User: The target is an Ecp2 effector protein domain-containing protein from Trichoderma.

Target sequence: MRSSVYAAAFFSLVTLGFAAECHPKVDPIPTFSLSDGRNLQNDVHGNQFQPPLEFPLTIDPAHTASFSVGSAIACIENAYSYESTRIGQTDLANAIQNIMDECDNGDGTTKGGKVDIIGDNGLPLEVLIQDRSLGCEN

Starting minibinder: MELRQLYAALRAAKNPPGRSPWQRREVRRRYIRIGIRIVLEYYPADDPAARELLRLFDRYALSPEDDDATEAEIERAIAELVAQ

The predicted pose of the binder on its target:
């Protein structure tokens, strides 16, 4: 009993650092291709964009950076008003992976989701993955 | 979008029929972000009323919950700034 709780508590602490929050399935938003989300993840991991993204990625106050692959768009938002926040390539790829892993509908589609990640200045950035038609300003 | 219109949009977005808590939070963050950009663009950086409004926006943008007291503070801060 205690060793099971001990092991679960240990793994739970690691998991909480990158837990995604999915678009609720009941929300009337478009689904998009899970494979496009995975391609987005892979393109960040290998920096396959043209031109390549400059990492650490800098997001200015109250601004959103965005990029897309197929039907998937990533939106990285700095919600603070007073300073830029930067995020590394690996941390961004891992955030996208967490969203794609957690928010899989099981049929090759997803509604996407979001996760907060901590930038280099200790402030959070929101990473949101959703259908490209939604953009980042809706 | 003027700040008064922003407040009206925030209030309207708080409890729209058919929106989930997830959607309400995202809509709130969007309007706050627009408000921050308006203040940064149209008001002096050293204006105390603008600084107070930005402080309130920053606090509320990352809140997981709607907060009527914070919305009331934002409303008053907008009114004070616009009346200058």
């Amino acid at each position: 009993m205690r060793s099971s709780v001990y092991a679960a508590a240990f793994f739970s602490l690691v998991t909480l650092g990158f837990a995604a929050e999915c678009h609720p399935k009941v929300d009337p938003i478009p689904t998009f291709s899970l494979s496009d989300g995975r391609n987005l993840q892979n393109d960040v991991h290998g920096n396959q964009f043209q031109p390549p993204l400059e990492f650490p990625l800098t997001i200015d106050p109250a601004h959103t950076a965005s990029f897309s692959v197929g039907s998937a768009i990533a939106c990285i938002e700095n919600a603070y008003s007073y300073e830029s926040t930067r995020i590394g390539q690996t941390d961004l790829a891992n955030a996208i992976q967490n969203i794609m892993d957690e928010c899989d509908n099981g049929d090759g589609t997803t509604k996407g989701g979001k996760v907060d990640i901590i930038g280099d200045n200790g402030l959070p950035l929101e990473v949101l993955i959703q259908d490209r038609s939604l953009g980042c300003e809706n | 979008m003027e700040l008064r219109q922003l407040y009206a949009a925030l209030r309207a977005a708080k409890n729209p029929p058919g929106r989930s808590p997830w959607q309400r939070r995202e809509v709130r963050r969007r309007y706050i972000r627009i408000g921050i950009r308006i203040v940064l663009e149209y008001y002096p950086a050293d204006d105390p009323a603008a600084r107070e409004l930005l402080r309130l926006f920053d606090r509320y943008a990352l809140s997981p919950e709607d907060d009527d007291a914070t919305e009331a503070e934002i409303e008053r801060a907008i009114a004070e700034l616009v009346a200058q």

Advisor: Every structure and binding effect here is a computed prediction, not a measurement.

User: In the binder, is W to A at position 22 with R to I at 29 a gain-of-affinity change?

Advisor: No, predicted affinity falls sharply, with no reliable pose. W22 packs against target E21, H23, P24, K114 and L128, while R29 pairs with target E77 and E126. Losing either the ring or the charge could be responsible.

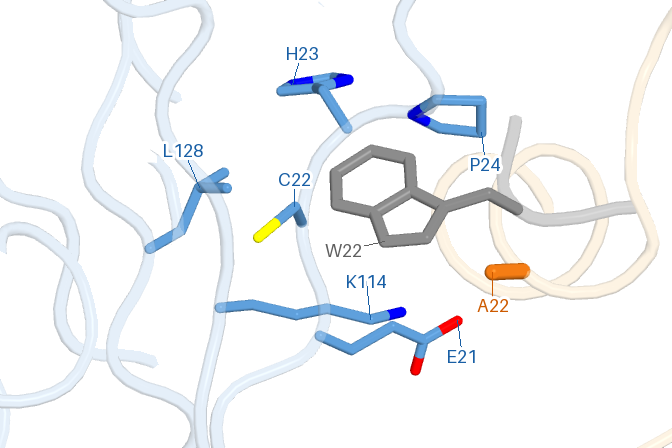
W to A at 22 on the baseline pose near target H23, P24 and K114, with the old side chain gray, the new orange and the target blue. In every panel, a dashed line is a polar contact in that particular model; the text goes by what most predictions agree on, which may be fewer bonds.

User: What is your best estimate for S to F at position 20?

Advisor: Binding weakens greatly, by this estimate, with no dependable placement. Loop residue S20 hydrogen-bonds to target D27, which phenylalanine's side chain cannot do.

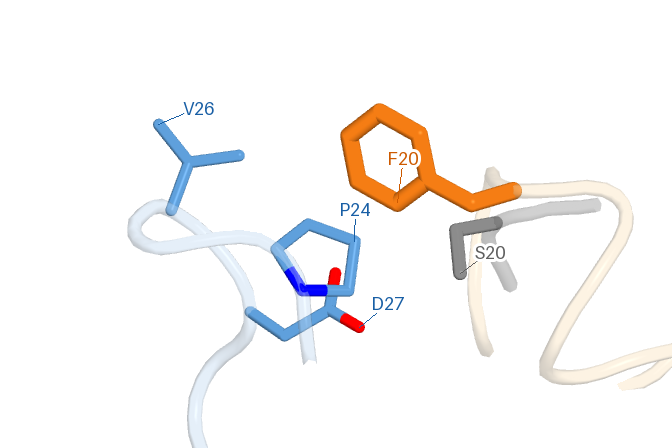
S to F at 20, near target P24, V26 and D27.

User: With R to N at 37 and L to F at 62, is binding tightened or loosened?

Advisor: Much loosened in the model, and the pose is uncertain. R37 hydrogen-bonds to target A62's backbone, and L62 rests against target Y80. Asparagine may be too short, or phenylalanine too bulky.

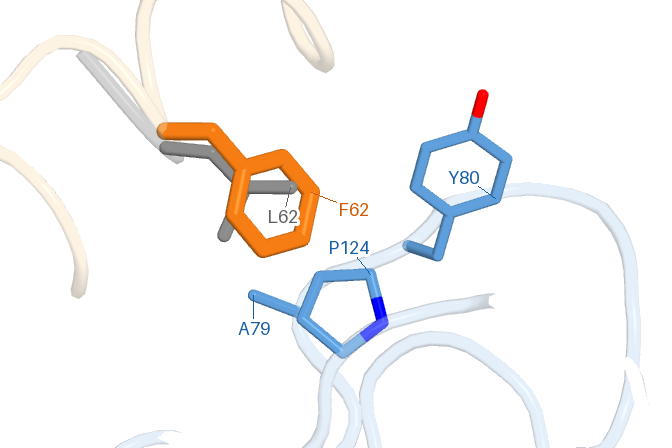
L to F at 62, near target A79 and Y80.

User: Does Q to E at 23 with L to V at 40 gain affinity?

Advisor: No, computed affinity drops steeply, leaving no credible pose. Q23 lies against target D27, which could repel glutamate. L40 only grazes target S81, though its mutation may contribute.

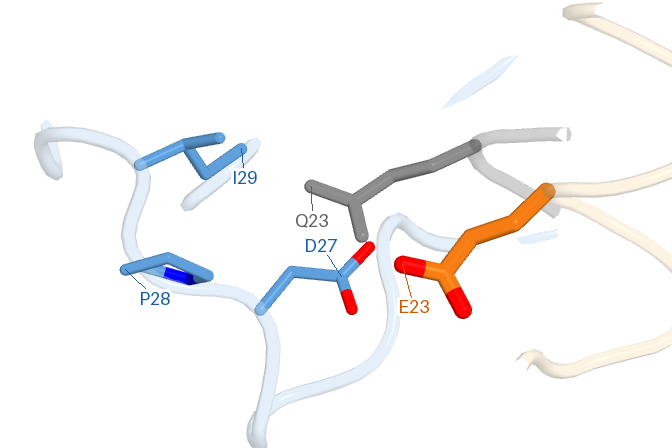
Q to E at 23, near target D27 and P28.

User: Would you estimate that L to E at 54 strengthens, weakens or preserves binding?

Advisor: It is expected to weaken greatly, with no settled pose. L54, on the third helix, packs against target S81, a spot where charge is probably costly to bury.

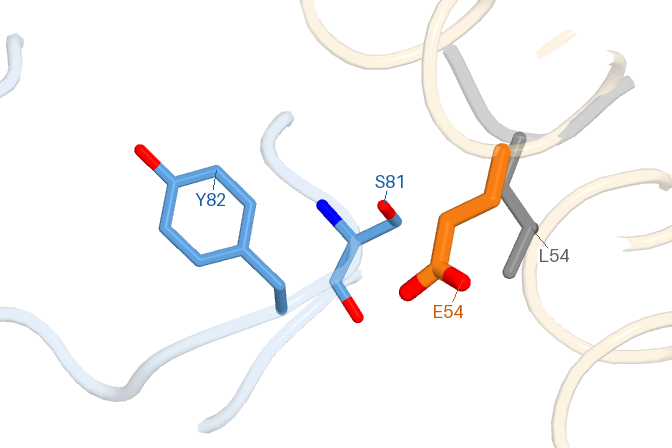
L to E at 54 on the baseline pose, near target S81 and Y82.

User: Does S to R at 20 tighten or loosen binding?

Advisor: It loosens greatly in the prediction, without a trustworthy pose. Arginine could in principle pair with target D27, so this result and phenylalanine's suggest the loop needs a small residue.

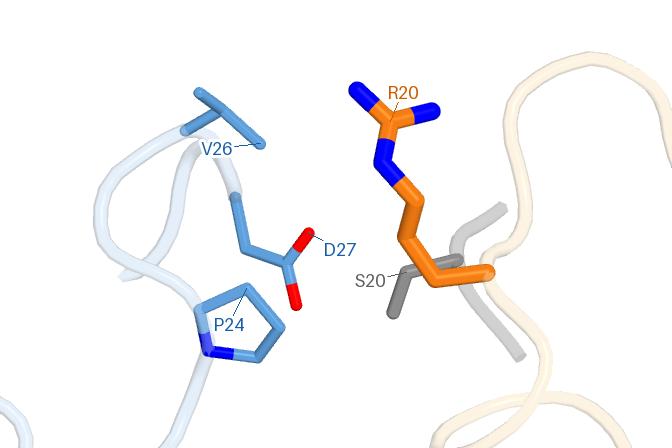
S to R at 20, near target P24, V26 and D27.

User: Is R to E at 30 with D to E at 58 an affinity gain?

Advisor: No, a large predicted loss, with no convincing pose. Glutamate at 30 replaces a hydrogen bond to target E137's backbone with possible repulsion. D58 hydrogen-bonds to target S81's side chain and backbone, a geometry that extra length may spoil.

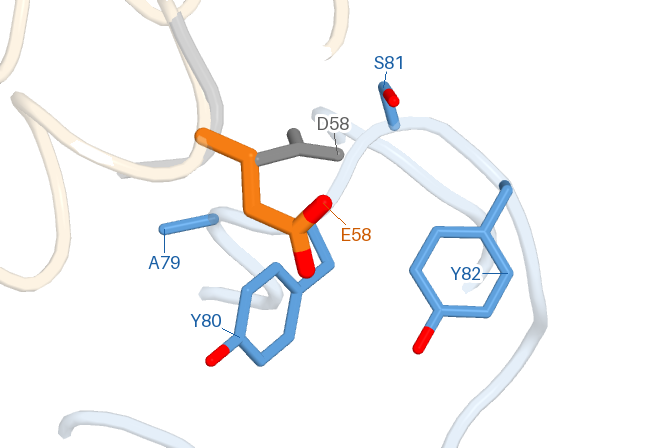
D to E at 58 on the baseline pose, near target Y80 and S81.

User: What is your estimate for E to R at 26, I to R at 34 and A to S at 61?

Advisor: Binding strengthens, by this estimate, making this the baseline. On the second helix, E26 pairs with target K114 but sits near acidic E126. R26 instead forms salt bridges with target E77 and E126 and hydrogen-bonds to C136's backbone. Positions 34 and 61 make little contact, so R26 is the likeliest cause, though it isn't isolated.

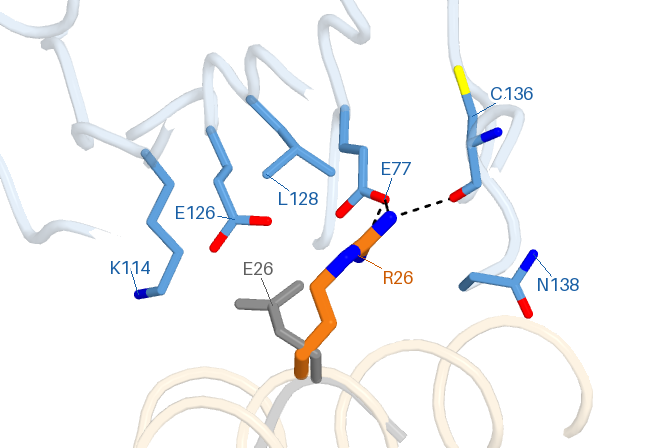
E to R at 26, near target E77, E126 and C136.

User: Do R to Y at 25 and D to W at 58 tighten or loosen binding?

Advisor: The model shows it much looser, with no reliable placement. Tyrosine cannot keep R25's salt bridge to target E21, and tryptophan may crowd target Y80 and S81, where D58 fits.

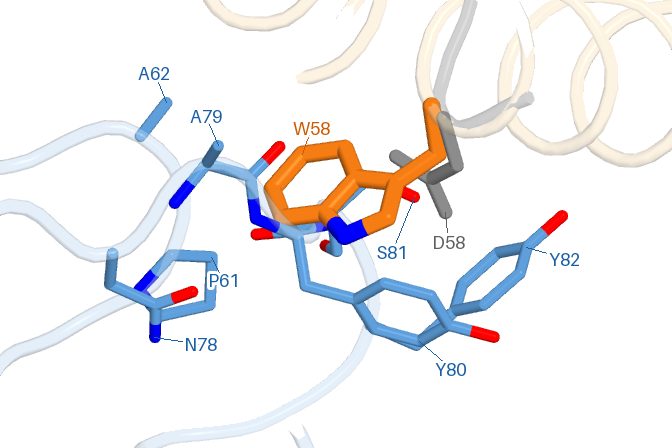
D to W at 58 on the baseline pose, near target Y80, S81 and Y82.

User: Does Q to K at 23 with R to L at 51 gain affinity?

Advisor: No, predicted affinity is about unchanged, so the baseline stays. K23 only brushes target D27 despite the opposite charge, and L51 loses a marginal contact with target Y82.

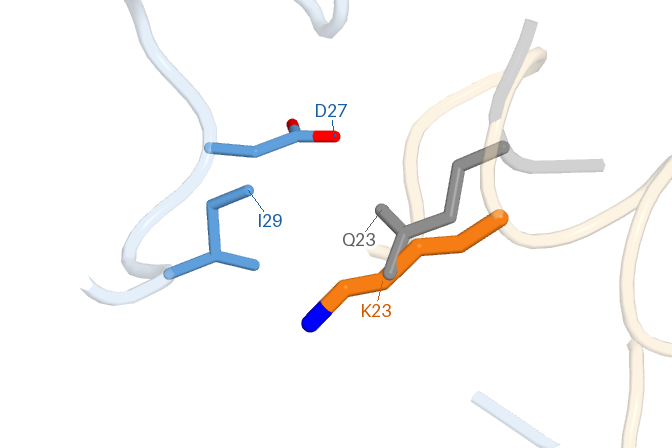
Q to K at 23, near target D27 and I29.

User: How would you estimate R to H at 19, R to K at 25 and D to Q at 58?

Advisor: Binding weakens, by this estimate. Position 19 stays out of contact, and K25 loses the salt bridge to target E21. Q58 packs against target Y82 without the S81 hydrogen bonds, while binder I36 and L54 also leave S81. New contacts with target Y80 and P61 apparently don't compensate.

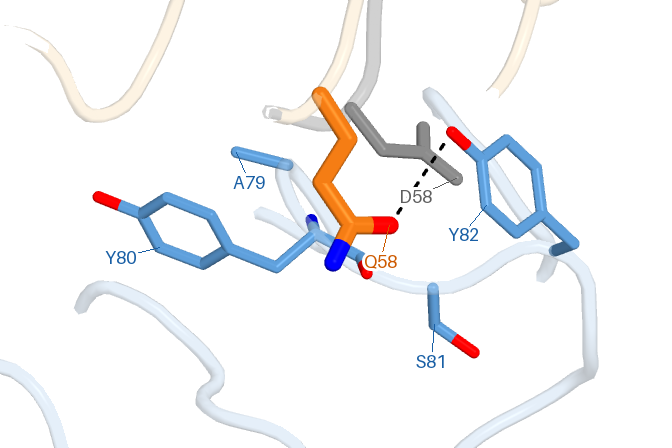
D to Q at 58, near target Y80, S81 and Y82.

User: With W to F at 22 and L to A at 62, is binding tighter or looser?

Advisor: Tighter in the prediction, and both carry forward. F22 keeps most of tryptophan's packing, exchanging target L128 for C22, and A62 still touches target Y80. These similar contacts don't clearly explain the gain.

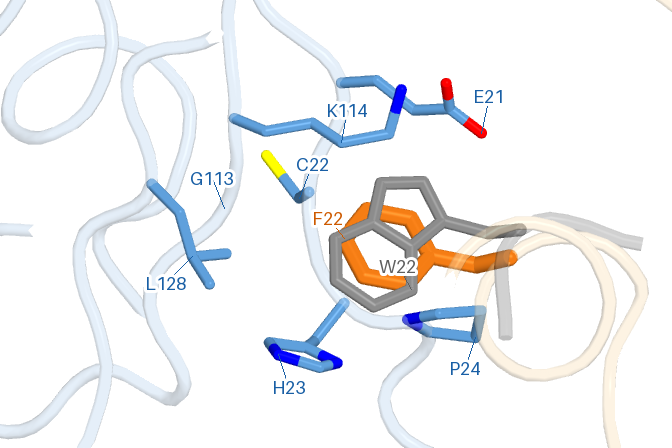
W to F at 22, near target C22, H23, P24 and K114.

User: Do F to E at 22, I to L at 36 and L to A at 54 improve affinity?

Advisor: No, modelled affinity falls sharply, and the pose shifts. E22 merely grazes target P24, A54 scarcely reaches target S81, and binder R25 and R26 each lose a salt bridge. L36 keeps isoleucine's contacts, so lost packing at 22 or 54 seems the likelier cause.

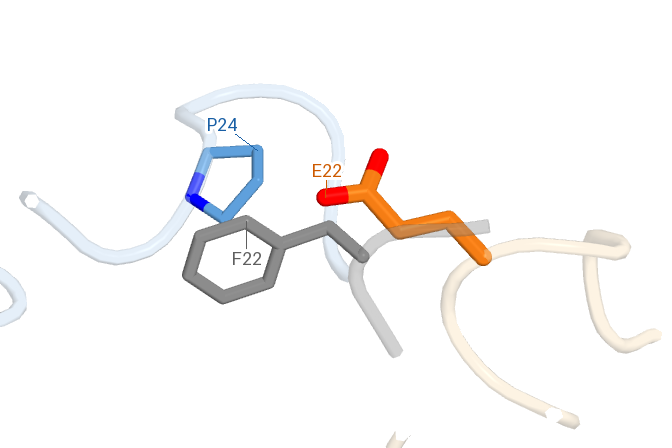
F to E at 22 near target P24, with the old binder laid onto the new pose.

User: What is your estimate for F to W at 22, R to K at 25 and I to M at 36?

Advisor: Binding is roughly preserved, by this estimate, and the baseline stands. W22 still packs against target H23, P24 and K114, while M36 adds target A79. K25 loses steady contact and R26 loses some bonds, yet the candidate holds up, suggesting that the bridge from 25 to target E21 is dispensable.

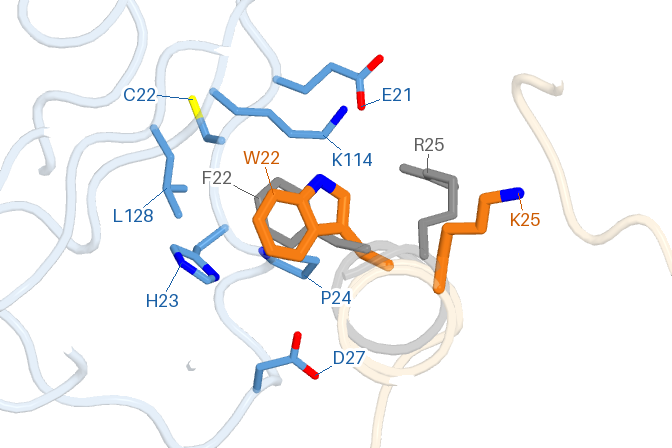
F to W at 22 and R to K at 25, near target E21, P24 and K114.

User: Does R to D at 25 tighten or loosen binding?

Advisor: It tightens in the model, giving a new baseline. R25 pairs with target E21 but lies near positive K114. D25 forms a salt bridge with that lysine, which probably outweighs sitting near target E126. Binder F22 also gains contact with target G113.

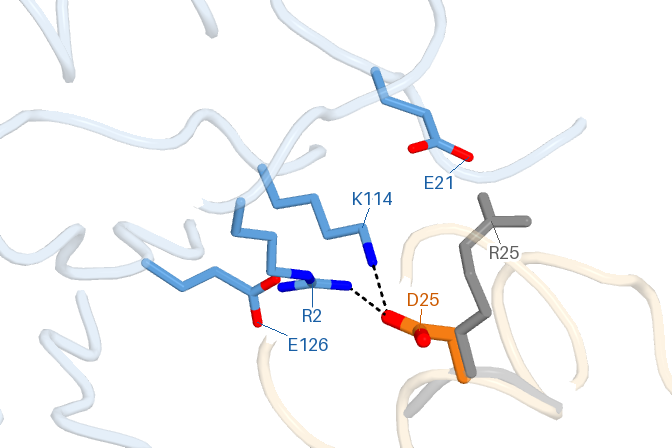
R to D at 25, near target E21, K114 and E126.

User: Is R to L at 19 with S to A at 61 an affinity gain?

Advisor: Yes, predicted affinity improves, and both are kept. Position 19 has no steady contact either way. A61 still packs against target Y80 but gives up serine's hydrogen bond to target A79's backbone. Binder R30 gains a salt bridge to target E137, and R34 takes over from R26 in hydrogen-bonding to N138's backbone, so the benefit may be indirect.

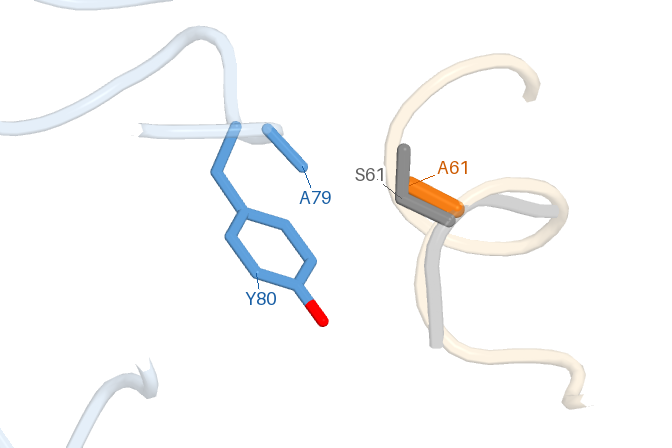
S to A at 61, near target A79 and Y80.

User: What would you estimate for R to S at 26 and R to V at 37?

Advisor: Binding weakens greatly, by this estimate. S26 loses the bonds to target E77, E126 and C136, while V37 loses the hydrogen bond to target A62's backbone. Both replacements probably lack the reach, and binder R29's new bridge to E77 doesn't make up for it.

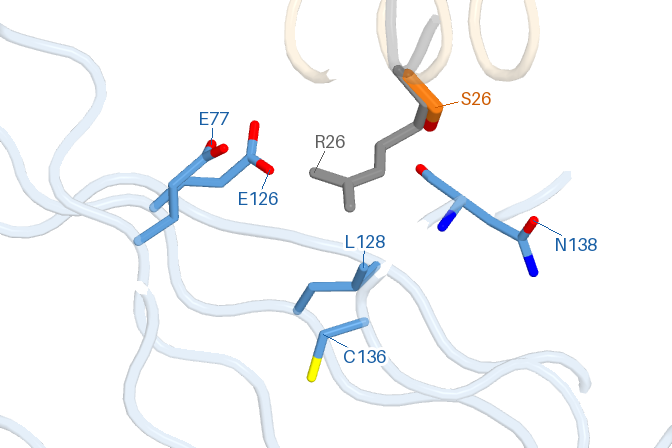
R to S at 26, near target E77, E126 and C136.

User: With R to P at 29, I to T at 36 and L to I at 40, is binding tightened or loosened?

Advisor: Greatly loosened in the prediction, with no dependable pose. Proline removes R29's bridge to target E126 and may kink the helix. Threonine offers less nonpolar surface to target A62, Y80 and S81, while position 40 has only glancing contacts to lose.

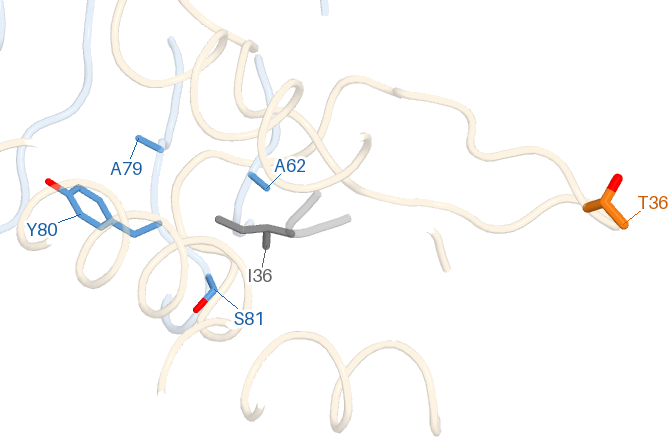
I to T at 36 on the baseline pose, near target A62, Y80 and S81.

User: Which design is best overall?

Advisor: The baseline carrying L19, F22, D25, R26, R34 and A62, with position 61 back to alanine. It is predicted to bind far better than the start, with a confidently modelled interface.

Final sequence: MELRQLYAALRAAKNPPGLSPFQRDRVRRRYIRRGIRIVLEYYPADDPAARELLRLFDRYAASPEDDDATEAEIERAIAELVAQ

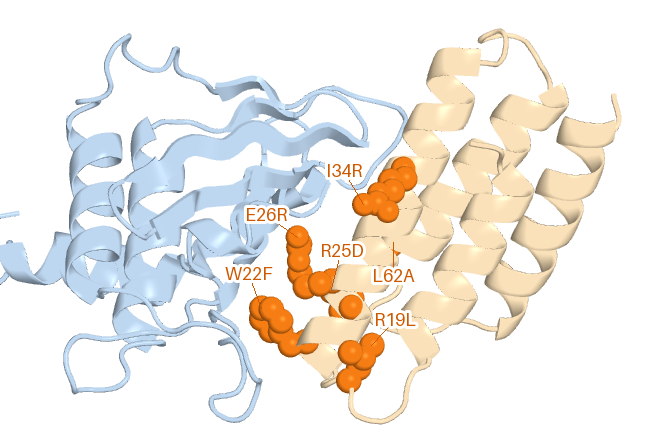
The final complex, target pale blue and binder pale orange, with side chains that differ from the start as orange spheres.

User: What does this target want from a binder?

Advisor: The predictions favor an aromatic residue at 22, against target H23, P24 and K114, and aspartate at 25 to pair with K114. Arginines at 26, 29, 30 and 33 meet the target's acidic E77, E126 and E137, while those at 34 and 37 reach target backbone. Around target Y80 and S81, the models favor sizeable nonpolar residues at 36 and 54 and aspartate at 58. Serine at 20 suits target D27.

They disfavor bulk at 20 and glutamate at 54. With less certainty, because those mutations come in combinations, they also disfavor losing the ring at 22, acidic residues at 23 or 30, shorter side chains at 26 or 37, longer ones at 58, and proline within the second helix.